# Tuning a minibinder against GDP-mannose pyrophosphatase

The target is a bacterial GDP-mannose pyrophosphatase.

Target sequence: MSVETVHVGRRIRVEVNTLTTADGKTIRRDAIRHPGAVVILPILDAEHVVLLRNFRFVIGETLWEAPAGTVEPNEALEVCAKRELLEETGYQAAKWRSLGYMYASPGVMDEKLHLFVAEELTPGTARPEPDEQLEPVTVRLDEAIRMCLDGTIRDAKTITSLLLWERLLSSHKS

Starting binder: ENSMSDAEWKRYEKLLKEAEKYYRQGNPEAWEGIIAAKRAFREGGMSYEEMMAEARRLLREAKAAQ

Here is the predicted structure of the unmutated complex.
Amino acid sequence: MSVETVHVGRRIRVEVNTLTTADGKTIRRDAIRHPGAVVILPILDAEHVVLLRNFRFVIGETLWEAPAGTVEPNEALEVCAKRELLEETGYQAAKWRSLGYMYASPGVMDEKLHLFVAEELTPGTARPEPDEQLEPVTVRLDEAIRMCLDGTIRDAKTITSLLLWERLLSSHKS
Amino acid sequence: ENSMSDAEWKRYEKLLKEAEKYYRQGNPEAWEGIIAAKRAFREGGMSYEEMMAEARRLLREAKAAQ
């Protein structure tokens, strides 16, 4: 059994694992190593969420996505979530909840997506430079849920965050 | 609880976005007041028109304080 690193990217490492089966055959399996990411569902108020329009070059499409970003070396998850929320939306939040984590695509990579909900949003610091990256788009929560159900939102981490949040709200009201 | 039509939301959101500008310049009062007015609207303590009038008043005050 051997492991060969065949590519080192900015965020990922690609490995090829060579295994010998009990009957002597060689099989090769790819693995992508990833440092993990945070996903933030920003709640502007009880009825509205903040999503991004995000162009994904790998698929050539723009998707509806919750803000998300890769964890940096030695960065605590909550610190990462606050940083990414501010960088991608220009908001800060006074109230944070974890929704746990999910795997992005465990058949090929070890990326964990750590899910957060951010509430009590305020605009960021008084001196942020104008950012030419994505502007946030406020969407009604019930419309975002319908978009998950009808296929308008196709991003797994965004769908998961929205549906978990909606279910939690329903459980608290019952 | 009250809700807004899509058109009503867009009018409200425009005012909230203006308040973000004043917030980033160091004056949080319009943003905070407009959020509070929406909460009062949702809870039945204000009509949509009252909420919008309050939001416009807060933005006038923020502009005058500039």
């Amino acid at each position: 059994m051997s492991v060969e690193t065949v590519h080192v990217g900015r965020r990922i490492r690609v490995e090829v694992n060579t295994l010998t089966t009990a009957d002597g055959k060689t099989i090769r399996r790819d693995a992508i190593r990833h440092p993990g990411a945070v996903v933030i569902l920003p709640i502007l108020d009880a009825e509205h969420v903040v999503l991004l329009r995000n162009f994904r070059f790998v698929i050539g499409e723009t998707l509806w996505e919750a803000p998300a970003g890769t964890v940096e070396p030695n960065e605590a998850l909550e610190v990462c979530a606050k940083r990414e929320l501010l960088e991608e939306t220009g908001y800060q939040a006074a109230k944070w909840r974890s929704l746990g984590y999910m795997y992005a695509s465990p058949g090929v990579m070890d990326e964990k997506l750590h899910l957060f909900v951010a509430e009590e949003l305020t605009p960021g610091t008084a001196r942020p430079e104008p950012d030419e990256q994505l502007e946030p788009v406020t969407v009604r929560l019930d419309e975002a849920i319908r978009m998950c159900l009808d296929g308008t939102i196709r991003d797994a981490k965004t769908i998961t965050s929205l549906l978990l949040w909606e279910r939690l709200l329903s459980s608290h009201k019952s | 609880e009250n809700s807004m039509s899509d058109a009503e939301w867009k009018r409200y959101e425009k005012l909230l976005k203006e308040a973000e500008k004043y917030y980033r310049q160091g004056n949080p009062e319009a943003w905070e007041g407009i959020i509070a007015a929406k909460r009062a609207f949702r809870e039945g303590g204000m009509s949509y028109e009252e909420m919008m009038a309050e939001a416009r008043r807060l933005l006038r005050e923020a502009k005058a304080a500039q």

All structures and effects described here are computed predictions, untested by experiment.

## The surface around target P123

Trial 1 makes the binder mutations S5T/E20A, and the predicted verdict on binding is favorable. Loop position 5 has no stable target contact either way. On helix 1, E20 hydrogen-bonds to target Y91 and rests against Y91 and P123. Alanine keeps only the P123 contact, and binder R24 also loses a hydrogen bond to the backbone of target G90. These losses don't explain the gain, though alanine may avoid the cost of partly burying a carboxylate. This variant becomes the current lead.

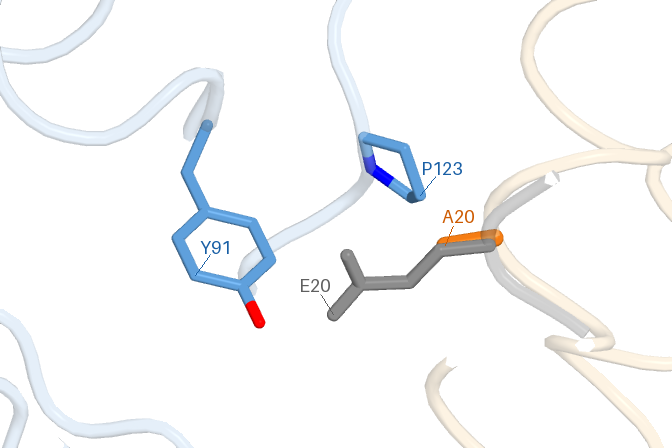
E20A beside target Y91 and P123, with the old side chain gray, the new one orange and target residues blue. In every panel, a dashed line is a polar contact in that particular model; the discussion ignores those that don't recur across predictions.

In trial 2, the D6Y/Y23W variant is predicted to bind far worse than the current lead. Position 6 loses a glancing contact with target R140, while W23 lies against target T122 and P123 as tyrosine does. The larger ring may fit poorly, or the acid near R140 may matter.

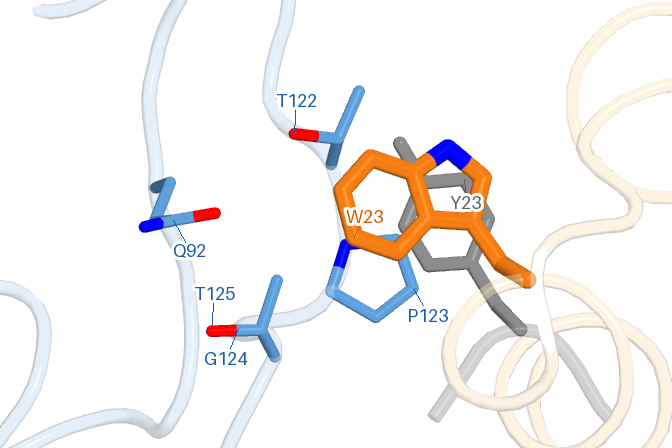
Y23W with target Q92, T122, P123, G124 and T125.

With W9H/W31L in trial 3, the binder is expected to engage its target far less readily. In the lead, W9 on helix 1 covers target L44, H48 and T138. W31 on helix 2 nestles among target L44, Y91, T122 and P123 and hydrogen-bonds to the L121 backbone. The variant cannot be placed reliably, suggesting that at least one of these large rings is an anchor.

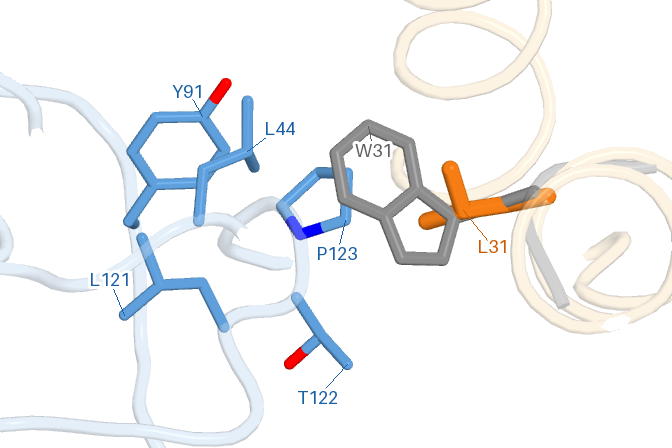
W31L overlaid on the earlier design's pose, with target L44, Y91, L121, T122 and P123.

## Helix 2 and the target's L44–E47 loop

Trial 4, S3T/I35R, is worth a look because it improves predicted binding. Position 3 gives up a faint contact with target E47. Where I35 has no steady partner, arginine lies against target L44 and hydrogen-bonds to its backbone. That long reach and polar tip plausibly help, although the two mutations aren't separated here. Both carry forward.

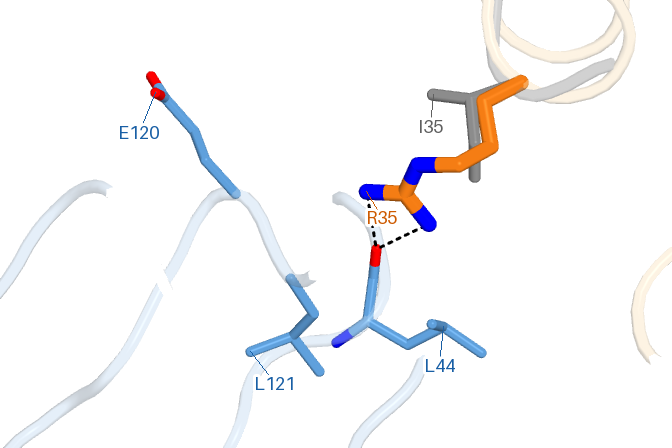
I35R near target L44, E120 and L121.

For E13D/R35V in trial 5, the computed binding verdict is unfavorable. Aspartate, one methylene shorter, loses E13's hydrogen bond to target T138, and valine loses both interactions with target L44. Binder W31's bond to the target L121 backbone goes too. Both replacements seem too short to span the gap.

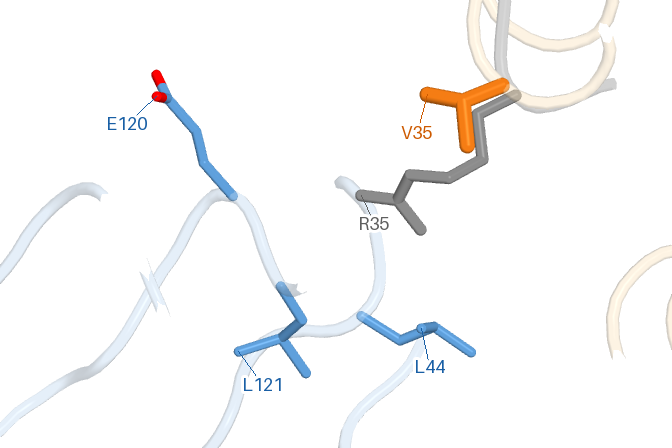
R35V near target L44, E120 and L121.

In trial 6, the Y23H/K38Y variant is predicted to bind about as well as the current lead. H23 leaves target T122 but stays against P123 and hydrogen-bonds to its backbone. Y38 still touches target D45, but trades lysine's salt bridges with D45 and E47 for a hydrogen bond to E47. Elsewhere in the binder, R35 gains a salt bridge to target D45, W31 loses its backbone bond, and R42 comes off target A46. The exchanges apparently cancel, and neither mutation is kept.

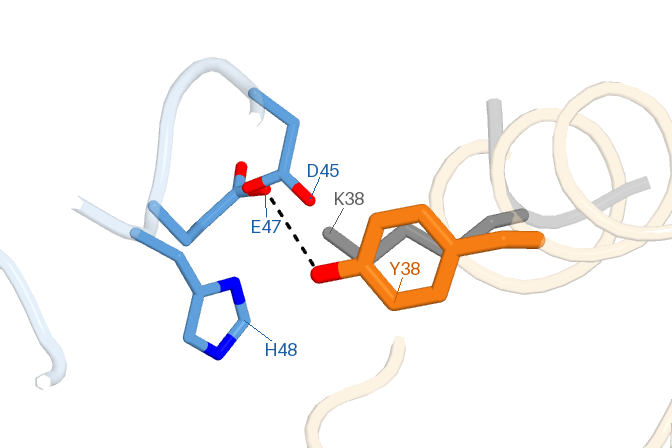
K38Y with target D45, E47 and H48.

Given R24H/R35V in trial 7, the binder is expected to bind much less readily. H24 keeps arginine's contact with target P123 and adds a hydrogen bond to the G124 backbone, while V35 again loses target L44. The drop exceeds that in trial 5, which shares R35V, hinting that histidine is a poor substitute despite its new bond.

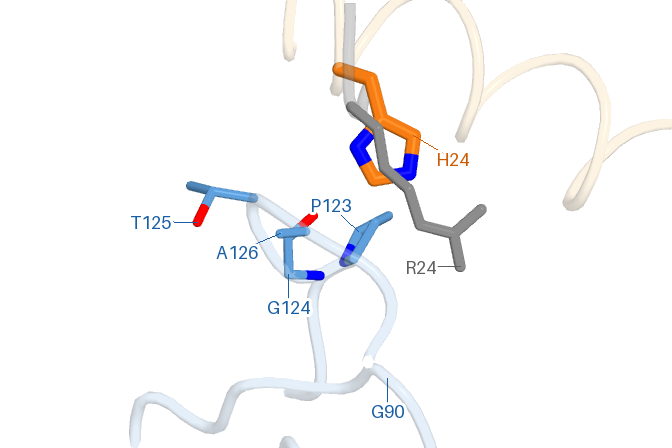
R24H with target G90, P123, G124, T125 and A126.

Trial 8, Y22F/R42Y, deserves attention because it strengthens modelled binding. Neither residue at 22 steadily contacts the target. Y42 preserves the packing against target A46 and E47 but gives up the salt bridge to E47, so a flat ring may suit this loop better than a flexible charged chain. Both mutations join the current lead.

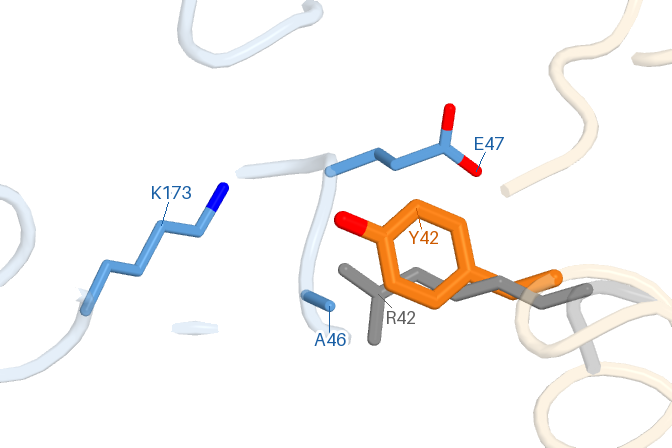
R42Y with target A46, E47 and K173.

## Outlying positions and the patch around target L44 and H48

Looking at Y12F/A40R in trial 9, the predicted effect on binding is unfavorable. Neither position has a lasting target contact before or after, so the contacts offer no explanation. An effect on the binder's own helices is possible.

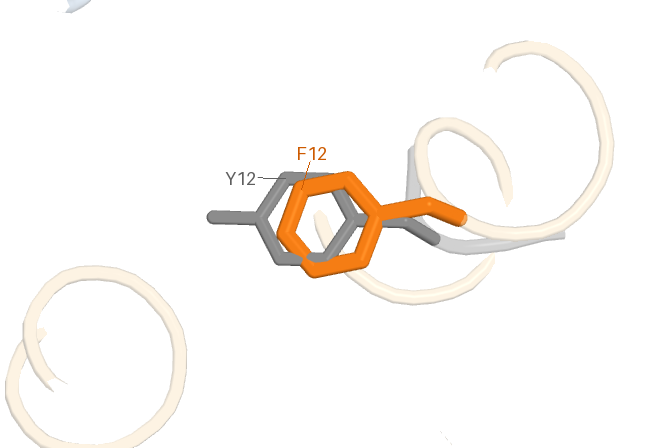
Y12F, with no target residue close enough to draw.

Next to the current lead, trial 10's W9Y/Y42T variant is predicted to bind worse. Y9 holds target H48 and T138 but loses L44. T42 only grazes target E47, where tyrosine covers both A46 and E47. Each side chain shrinks, and lost packing at either site could be responsible.

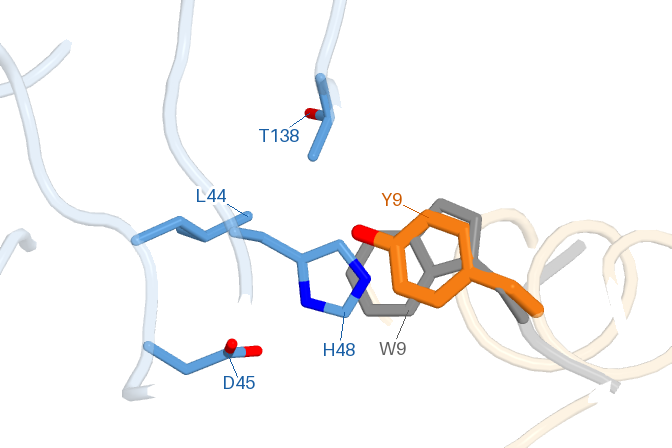
W9Y with target L44, D45, H48 and T138.

With R35I/Y42R, trial 11 restores two starting residues, and the binder is expected to bind less readily. I35 merely brushes target L44 and cannot make the backbone hydrogen bond, while R42 recovers its salt bridge with target E47. Binder E13 also gains a hydrogen bond to target T138, and binder L16 and W31 settle against target L44. These additions evidently don't compensate, which supports a real contribution from R35, Y42 or both.

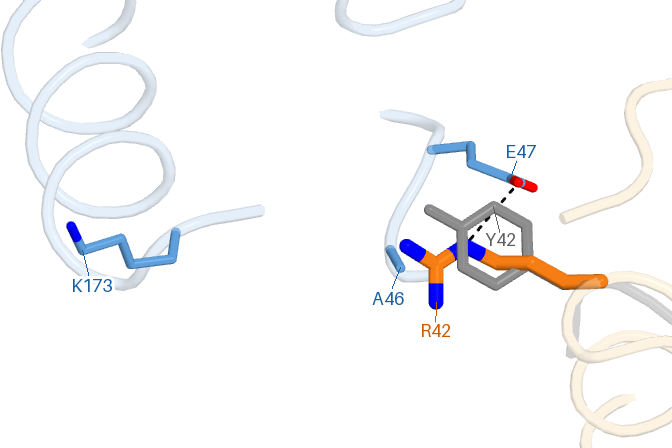
Y42R with target A46, E47 and K173.

## Along the target's L121–T125 segment

Trial 12, Y23L/R24Y, is notable because it severely impairs predicted binding. In the lead, Y23 rests on target T122 and P123, and R24 also leans on that proline. The variant has no dependable placement, so its contacts can't be read. Aromatic rings pack well against proline, and losing the one at 23 may be part of the cost.

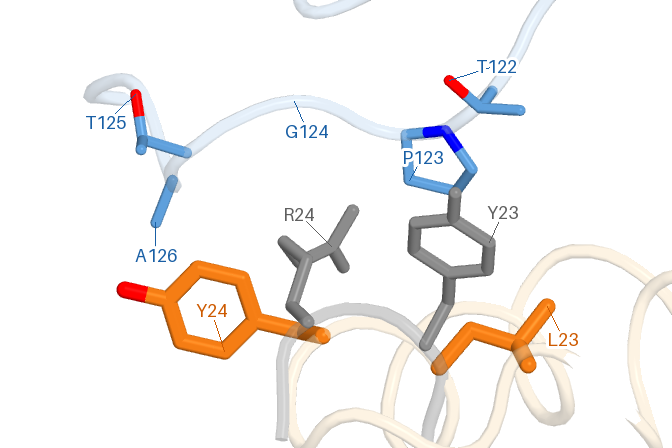
Y23L/R24Y overlaid on the earlier design's pose, with target T122 through A126.

For R24L/Y42E in trial 13, the computed binding verdict is strongly unfavorable. L24 extends its contact from target P123 to G124 and T125, and binder T3 picks up target E47. However, E42 loses the ring's packing and puts a negative charge near target D45 and E47. Repulsion is a likely cause, though losing R24 may contribute.

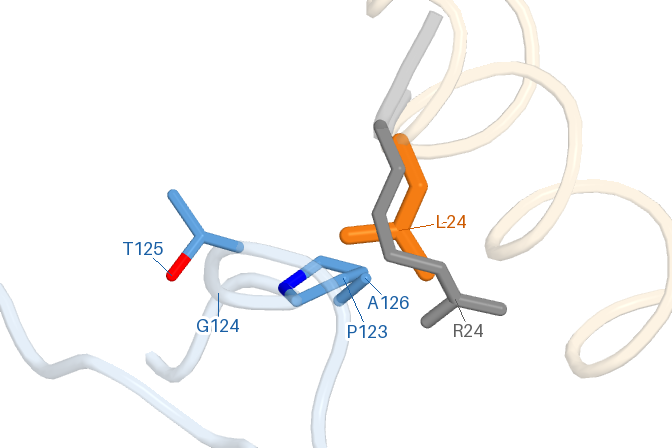
R24L with target P123, G124, T125 and A126.

In trial 14, the W31V/R35F variant is predicted to bind far worse than the current lead, and no trustworthy bound arrangement emerges. Valine is probably too small to match W31's spread over target Y91, L121, T122 and P123. Neither new side chain can donate the hydrogen bonds made to the target's L121 and L44 backbones. As in trial 3, a small aliphatic residue at 31 accompanies a large loss, but again with a second mutation present.

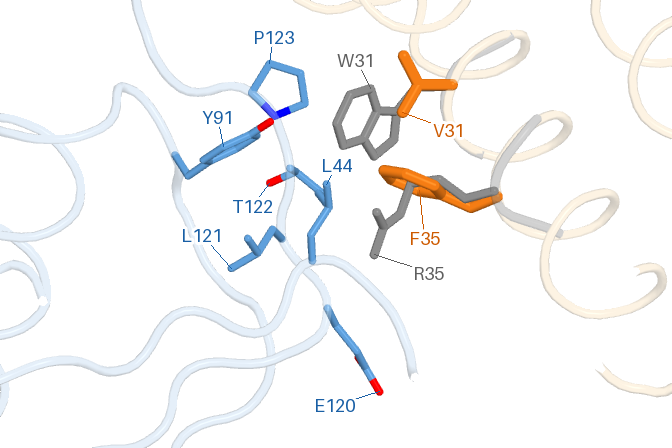
W31V/R35F overlaid on the earlier design's pose, with target L44, Y91 and E120 through P123.

Carrying Y23F/R24I in trial 15, the binder is expected to bind less readily. F23 keeps target T122 and P123, and I24 keeps target P123 while adding T125. Packing doesn't account for the decline; the missing hydroxyl or positive charge may matter.

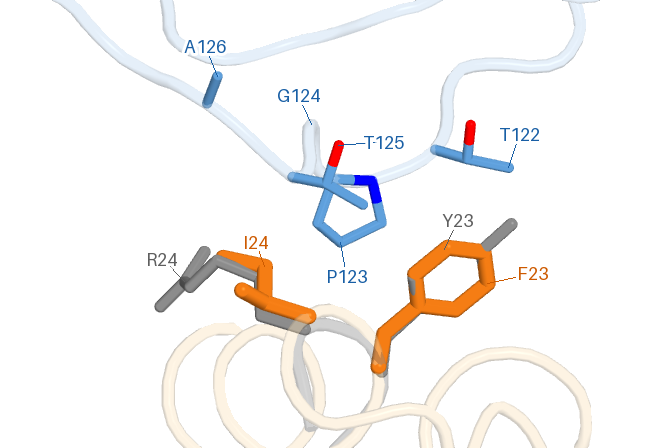
Y23F/R24I with target T122 through A126.

Trial 16, D6A/Y23P, merits a look because it sharply weakens predicted binding, leaving the binder's position uncertain. D6 only skims target R140 in the lead, so proline is the likelier culprit: it removes the ring that covers target T122 and P123 and may distort helix 1.

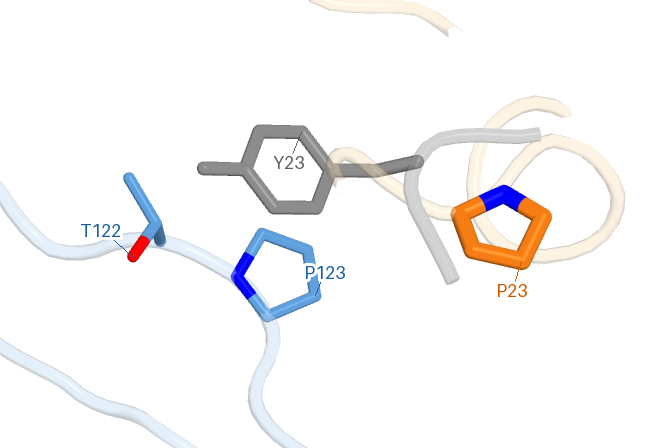
Y23P overlaid on the earlier design's pose, with target T122 and P123.

## The whole interface

The best design comes from trial 8. It carries S3T/S5T/E20A/Y22F/I35R/R42Y and is predicted to bind far better than the start, with a confidently modelled interface.

Final binder: ENTMTDAEWKRYEKLLKEAAKFYRQGNPEAWEGIRAAKRAFYEGGMSYEEMMAEARRLLREAKAAQ

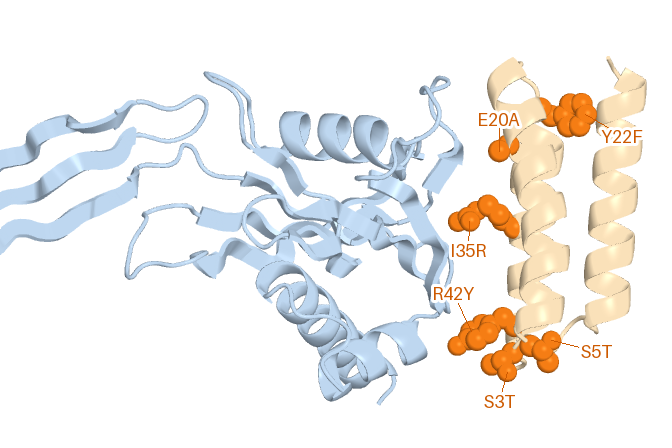
The final complex, with the target pale blue, the binder pale orange and side chains that differ from the start as orange spheres.

The predictions favor a binder that surrounds target P123 with a small A20, an aromatic Y23, R24 and a broad W31 that also bonds to the target's L121 backbone. At the target's L44–H48 stretch, they favor a large ring at binder position 9, a long hydrogen-bond donor such as arginine at 35, and tyrosine at 42. Binder K38 complements target D45 and E47, although tyrosine is tolerated there alongside H23.

They disfavor shrinking the tryptophans, shortening residue 35, putting proline at 23 or placing an acid at 42. Every variant replacing R24 also fares worse, even with added contacts. Because the mutations come in pairs, each of these single-position preferences remains an inference.